Engineer: The nanobody covers a patch of helices and loops, with exposed hydrophobic side chains bordered by acidic ones, on a carrier domain-containing protein from Chloroflexota.

Target: MPSQIDQPLVEEIQALLADAMKVPIEMVTADLTFGDLPQWDSLGHMEILMRLEEKYGVEVNAETIARLVSIPEILQFLKENEHE

Starting nanobody: DVQLVESGGGSVQAGGSLRLSCAASGKLDDGDVRGWFRQAPGKEREGVAAGSLSSPDTYYADSVKGRFTVSLDNAENTVYLQMNSLKPEDTALYYCAAFQLERVGPYEPELTDYWGQGTQVTVSS

Predicted starting complex, target first:
């Protein structure tokens, strides 16, 4: 049941990643991680982070570059910072 | 170890141009991201532009698209930011950065990152 409450945000994140990496949405599974696709390399990661910054106000720094490497980590970070 | 040093900042009137430079003191890998960030007074640091030598793609924040161009000079180990049609809203401390994120295990990324101290850009109306 908690995953259903999160599902719209997960879908937003999946769409953002697919657009940033320029891949079909089907390739962006919920368990996708940095390096699983050749398009999610360091440069692709930077575009993803810049889009997360624009859409959700994520600050891009050493912590977020290293942490926000999967959809679960992105989701958890957004939920933590929503309540702060 | 690599050090990054920015230069080219200054004051300019709205509509003007500036070119920022960032020289690296050591060798960066072709796949390392080279980018520009900025922080305006009272705001959080934000990404501006990024690229690498291993890809023809460059990325820009929406607020600077069409006005700013990032370019990389491998021979001089330098990244540039050409800023045209400057607006007062572009006033900020501009940082260059270089980083590479590597997957060193199934669940562990390793970040190598370098950041400059920043160069001030002030755009008056």
């Amino acid at each position: 049941m908690p995953s259903q409450i999160d599902q719209p945000l997960v879908e937003e994140i999946q769409a953002l990643l697919a657009d940033a990496m320029k891949v079909p949405i089907e390739m962006v599974t919920a368990d996708l991680t940095f390096g699983d696709l050749p398009q999610w390399d360091s440069l692709g990661h930077m575009e993803i982070l810049m889009r997360l910054e624009e859409k959700y106000g994520v600050e891009v720094n050493a912590e977020t570059i290293a942490r926000l490497v999967s959809i679960p980590e992105i989701l958890q970070f957004l939920k933590e910072n929503e309540h702060e | 170890d690599v050090q990054l040093v920015e230069s080219g900042g200054g004051s300019v009137q709205a509509g003007g141009s500036l070119r920022l430079s960032c020289a690296a003191s050591g060798k960066l890998d072709d796949g390392d991201v080279r980018g520009w960030f900025r922080q305006a007074p009272g705001k959080e640091r934000e990404g501006v532009a990024a690229g690498s030598l291993s890809s023809p793609d460059t990325y820009y924040a929406d607020s600077v698209k069409g006005r700013f161009t990032v370019s990389l000079d491998n021979a001089e180990n330098t990244v540039y930011l050409q800023m045209n049609s400057l607006k007062p809203e572009d006033t900020a401390l501009y940082y260059c950065a270089a980083f590479q994120l590597e997957r060193v295990g199934p669940y562990e990324p390793e970040l190598t990152d370098y950041w400059g101290q920043g160069t001030q850009v002030t755009v008056s109306s």

Analyst: All structures and binding effects discussed here are computed, not measured. Numbering is sequential along each chain, without an antibody scheme. Each mutant is built on and compared with the template, the best design so far.

Engineer: Does binding get worse or better with A50L+L111Y?

Analyst: Much worse, by prediction. In CDR3, L111 rests against target A62, I65 and A66, while A50 in CDR2 grazes target L43 and M46. Both replacements add bulk and may crowd the interface, but the mutant has no reliable pose to show this.

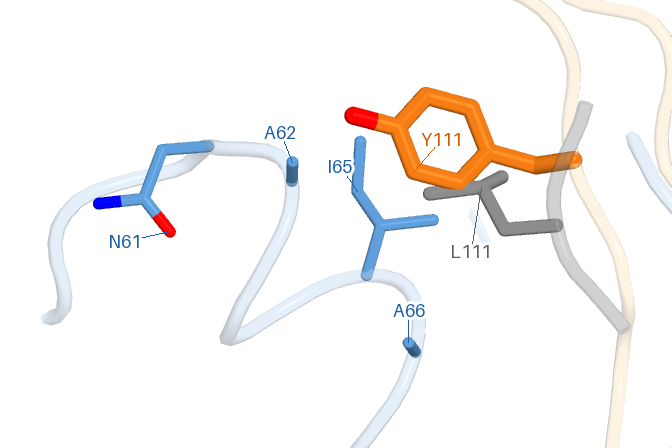
L111Y beside target N61, A62, I65 and A66, with the old side chain gray, the new one orange and target residues blue. Here and below, any dashes link polar atoms that lie close in one sampled model; the text counts only contacts that most of the models share.

Engineer: How would you categorise D57I+V104I for affinity?

Analyst: Strongly affinity-reducing in the model. D57 in CDR2 only brushes target L43, and V104 in CDR3 has no lasting partner. No dependable complex emerges, which those sparse contacts don't explain.

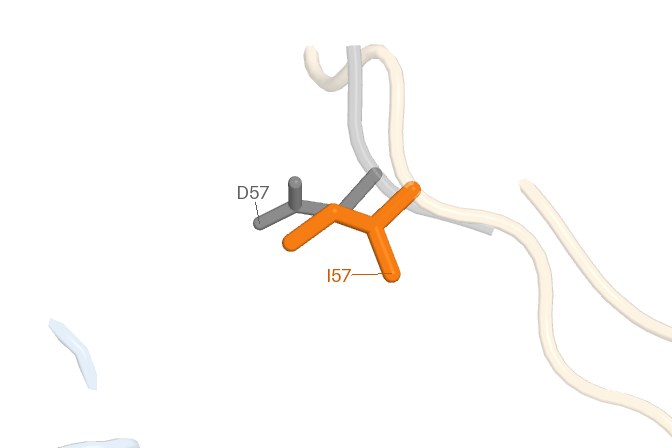
D57I, with no target residue near enough to draw.

Engineer: Is G51E an upgrade over the template?

Analyst: No, a predicted downgrade, with an uncertain pose. G51 in CDR2 just reaches target L43. A charged side chain may be hard to accommodate where glycine had none.

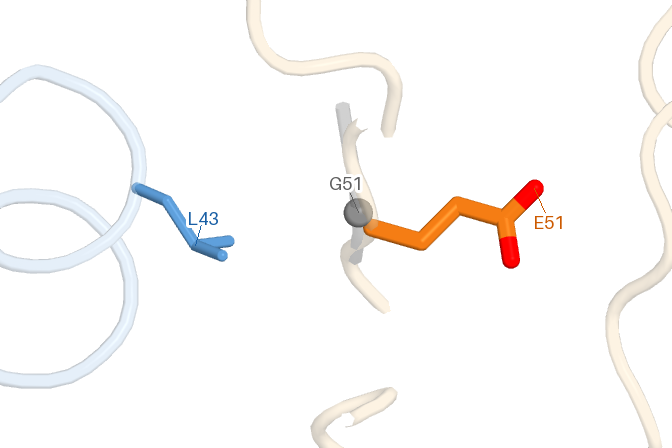
G51E near target L43.

Engineer: Is binding worse or better with V33H+Y59F?

Analyst: Much worse, the prediction says, and the binder cannot be placed reliably. V33 in CDR1 sits against target S42, L43 and M46, and Y59 in CDR2 against target L43 and E47. Histidine brings a polar ring to a largely greasy spot and phenylalanine drops a hydroxyl; either could matter.

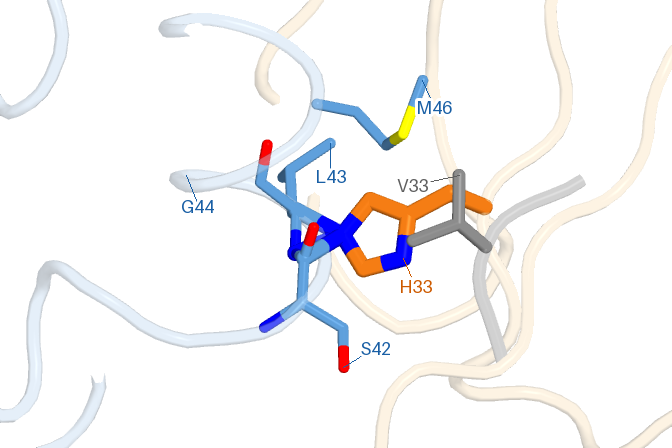
V33H with target S42, L43, G44 and M46.

Engineer: Categorise P109V: affinity-enhancing, reducing or neutral.

Analyst: Affinity-enhancing, as modelled. P109 in CDR3 touches target V69; valine keeps that contact and adds target F34. Its branched side chain probably covers this hydrophobic pair more fully. This mutant becomes the template.

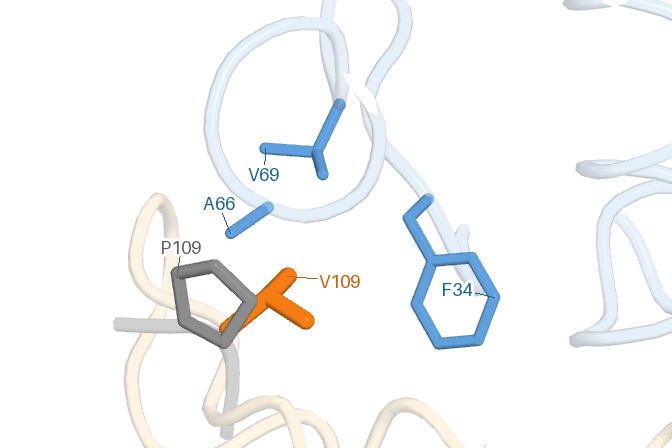
P109V beside target F34, A66 and V69.

Engineer: Is G31A+L101A an upgrade on that?

Analyst: No, a large predicted downgrade. L101 in CDR3 nestles against target F34, S42 and H45. Alanine keeps the backbone hydrogen bond to S42 but packs only against F34, probably leaving a gap. Binder position 31, in CDR1, also loses its faint touch on target S42, so the effects can't be separated.

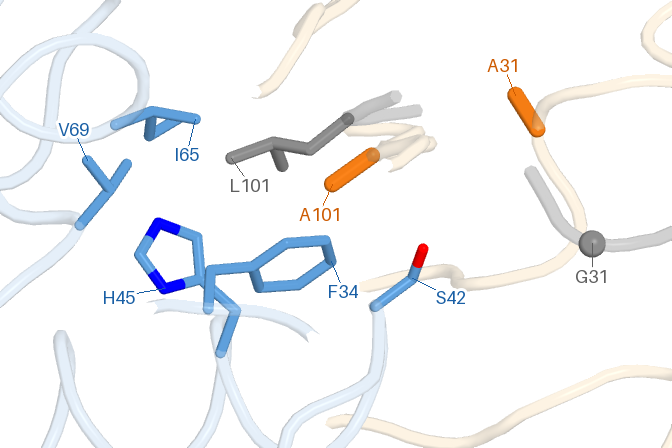
G31A+L101A with target F34, S42, H45, I65 and V69.

Engineer: Does Y59N+R103N make binding worse or better?

Analyst: Worse, according to the model. Binder N59 retains target E47 but lets go of L43. In CDR3, N103 still hydrogen-bonds to the backbone of target F34 and now packs against that residue, but arginine's salt bridge to target D36 disappears. Either loss could be responsible.

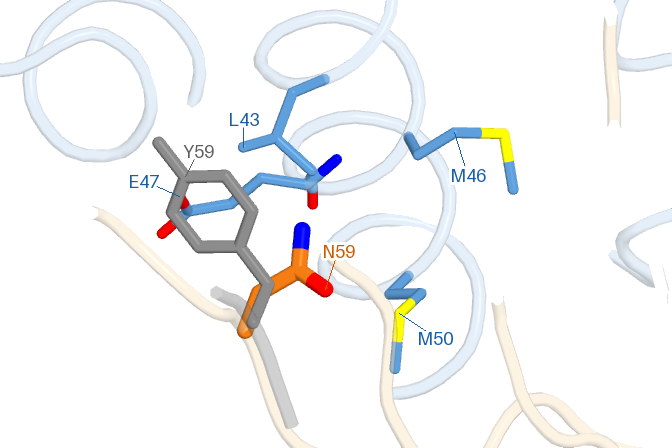
Y59N near target L43, M46, E47 and M50.

Engineer: Which affinity category fits S52M+D113I?

Analyst: Sharply affinity-reducing, by prediction. S52 in CDR2 skims target L43, whereas methionine presses on L43 and M46. Position 113 in CDR3 hardly meets target A62 either way. Meanwhile, framework G47 loses its backbone hydrogen bond to target E53, suggesting that the new packing comes with a shifted binder.

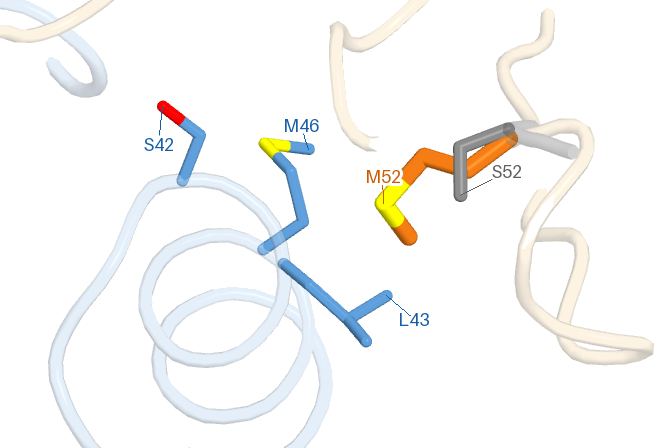
S52M with target S42, L43 and M46, the old binder laid onto the new pose.

Engineer: Would V33I+G51L be an upgrade?

Analyst: No, the model makes it a downgrade. Binder I33 meets target S42 and L43 as valine does, and L51 still only grazes L43. Nearby, binder Y59 trades target L43 for M50, so the extra bulk may be displacing neighbours.

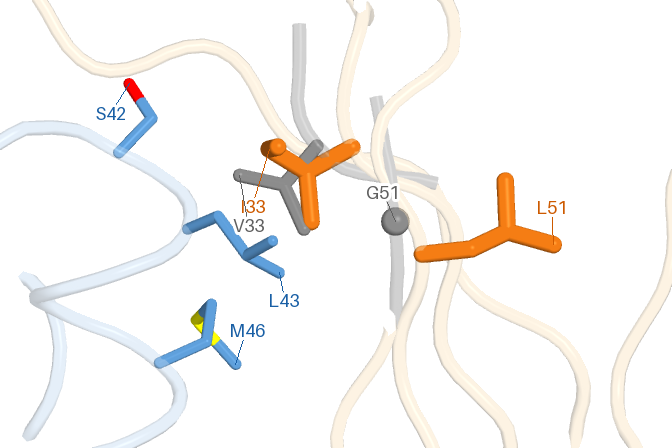
V33I+G51L beside target S42, L43 and M46.

Engineer: Worse or better with L101P+P106V?

Analyst: Much worse is the prediction, with no trustworthy pose. Proline removes the leucine that fits against target F34, S42 and H45, and may disturb the backbone hydrogen bond to S42. P106 in CDR3 scarcely touches target T33, though replacing it could alter the loop's shape.

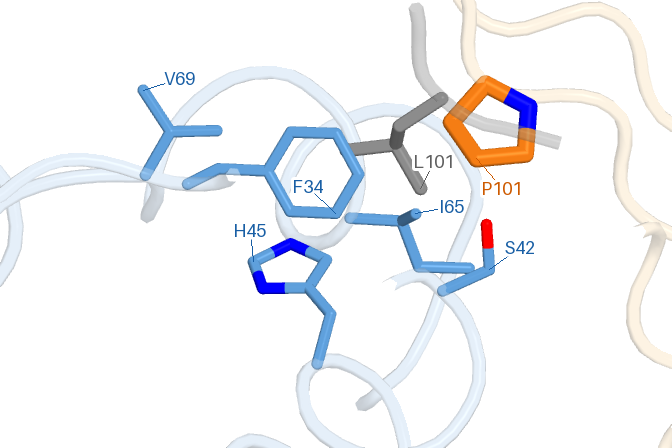
L101P among target F34, S42, H45, I65 and V69.

Engineer: How do you classify Y107L?

Analyst: Affinity-reducing, as computed. Both side chains at this CDR3 position merely brush target T33. Binder Y59 gains a hydrogen bond to target E47, but binder R103 loses its bond to the backbone of target F34. The tyrosine may help hold the loop in place.

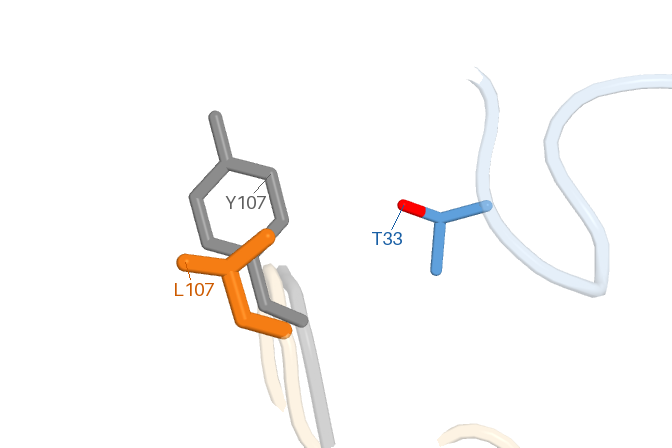
Y107L next to target T33.

Engineer: Does F99T+L101Q upgrade the template?

Analyst: No, it's a steep predicted downgrade, without a convincing complex. F99 in CDR3 covers target M46 and I65, and binder L101 covers target F34, S42 and H45. Polar replacements presumably suit this mostly hydrophobic surface poorly.

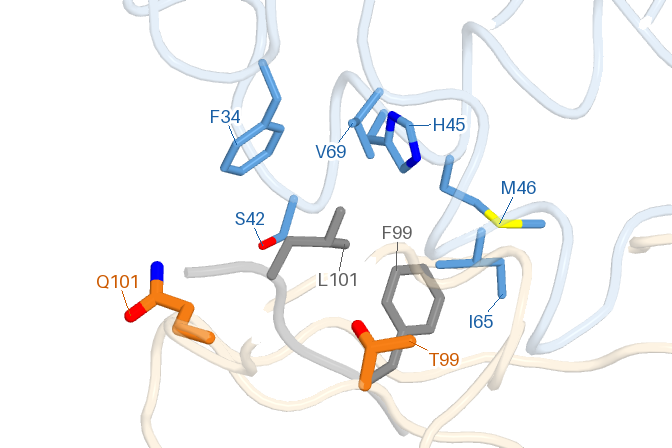
F99T+L101Q laid onto the template's pose, near target F34, H45, M46 and I65.

Engineer: Does binding get worse or better with P106I+L111Y?

Analyst: Much worse in the model. Binder position 106 still hardly reaches target T33. Binder Y111 keeps target A62 and I65 but loses A66, and framework F37 comes off target M46. The ring may be too large for leucine's place, though it again comes paired with another replacement.

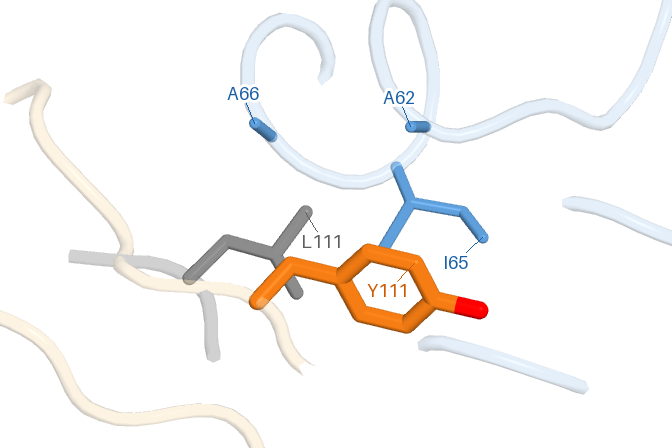
L111Y beside target A62, I65 and A66.

Engineer: Categorise Y59W for affinity.

Analyst: Strongly affinity-reducing, by prediction. Tryptophan keeps target E47 and picks up M50, but abandons L43, while binder A50 loses target M46. I infer that the larger ring fits poorly along this helix, and that reaching M50 doesn't compensate.

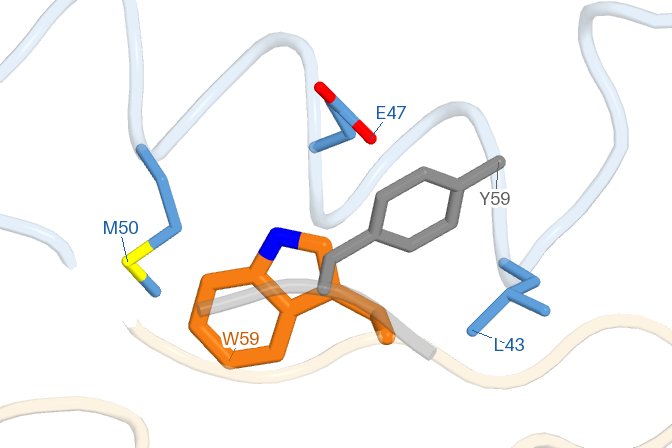
Y59W with target L43, E47 and M50.

Engineer: Is S55D+L111R an upgrade?

Analyst: No, a major downgrade is predicted, and the pose is unresolved. Arginine puts charge where leucine meets the nonpolar target A62, I65 and A66. Aspartate adds another in CDR2, where S55 lightly touches target L43. Burying either could be costly.

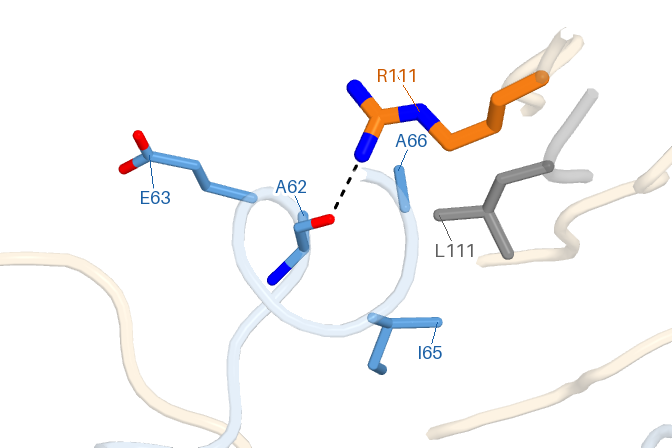
L111R near target A62, E63, I65 and A66.

Engineer: Is binding worse or better with Y59I+P106R?

Analyst: Better, the model suggests. Binder I59 keeps target L43 and E47 and adds M46 and M50. Where proline only grazed target T33, binder R106 hydrogen-bonds to T33 and the backbone of target D31, and forms a salt bridge with target D36. Broader packing and complementary charge may both help. This mutant becomes the template.

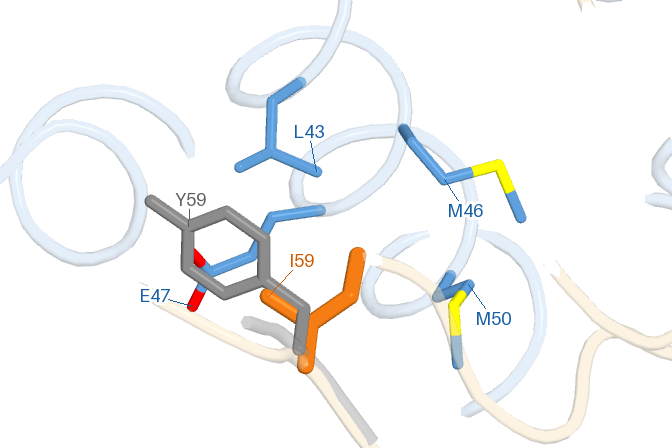
Y59I beside target L43, M46, E47 and M50.

Engineer: And the category for F99I+D113L?

Analyst: Affinity-enhancing, as predicted. Binder I99 holds target M46 but gives up I65, and binder L101 loses its backbone hydrogen bond to target S42. However, binder L113 settles against target A62, which aspartate hardly reached. Swapping an acid for a hydrophobic side chain there may help, though neither replacement is tested alone. Both are kept.

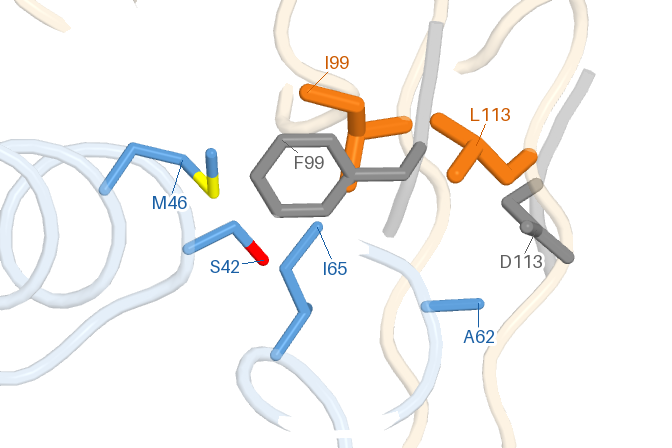
F99I+D113L with target S42, M46, A62 and I65.

Engineer: Which design is best overall?

Analyst: The one carrying Y59I+F99I+P106R+P109V+D113L. Its predicted binding is far better than the starting nanobody's, and its interface is modelled with confidence.

Final sequence: DVQLVESGGGSVQAGGSLRLSCAASGKLDDGDVRGWFRQAPGKEREGVAAGSLSSPDTIYADSVKGRFTVSLDNAENTVYLQMNSLKPEDTALYYCAAIQLERVGRYEVELTLYWGQGTQVTVSS

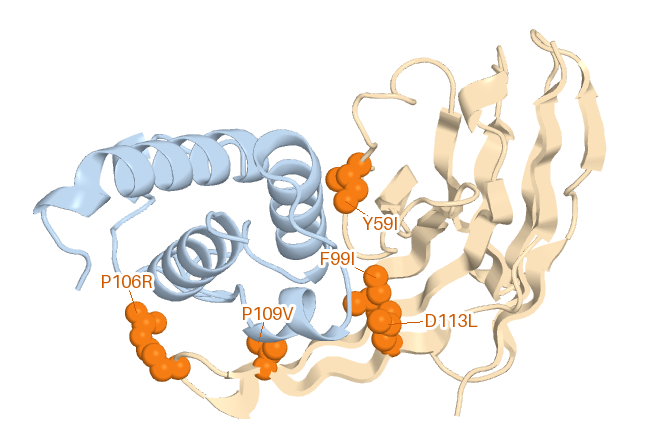
The whole final complex, target pale blue and binder pale orange, with side chains that differ from the start as orange spheres.

Engineer: So what does this target want from a binder?

Analyst: The predictions favor medium-sized, branched hydrophobic side chains across the centre. Binder V33, I59 and I99 cover the target helix around L43 and M46. Binder L101 fits against target F34, H45 and I65, while binder V109, L111 and L113 cover the target stretch from A62 to V69.

At the rim, they favor long, positively charged hydrogen-bond donors, with binder R103 and R106 engaging target T33 and D36. Framework G47 and D62 add backbone hydrogen bonds to target E53 and E54.

They disfavor tryptophan at binder position 59, glutamate at 51 and leucine at 107. Less certainly, since the evidence comes from paired replacements, they argue against extra bulk at 33 or 50 to 52, a small, polar or proline residue at 101, and a ring or charge at 111.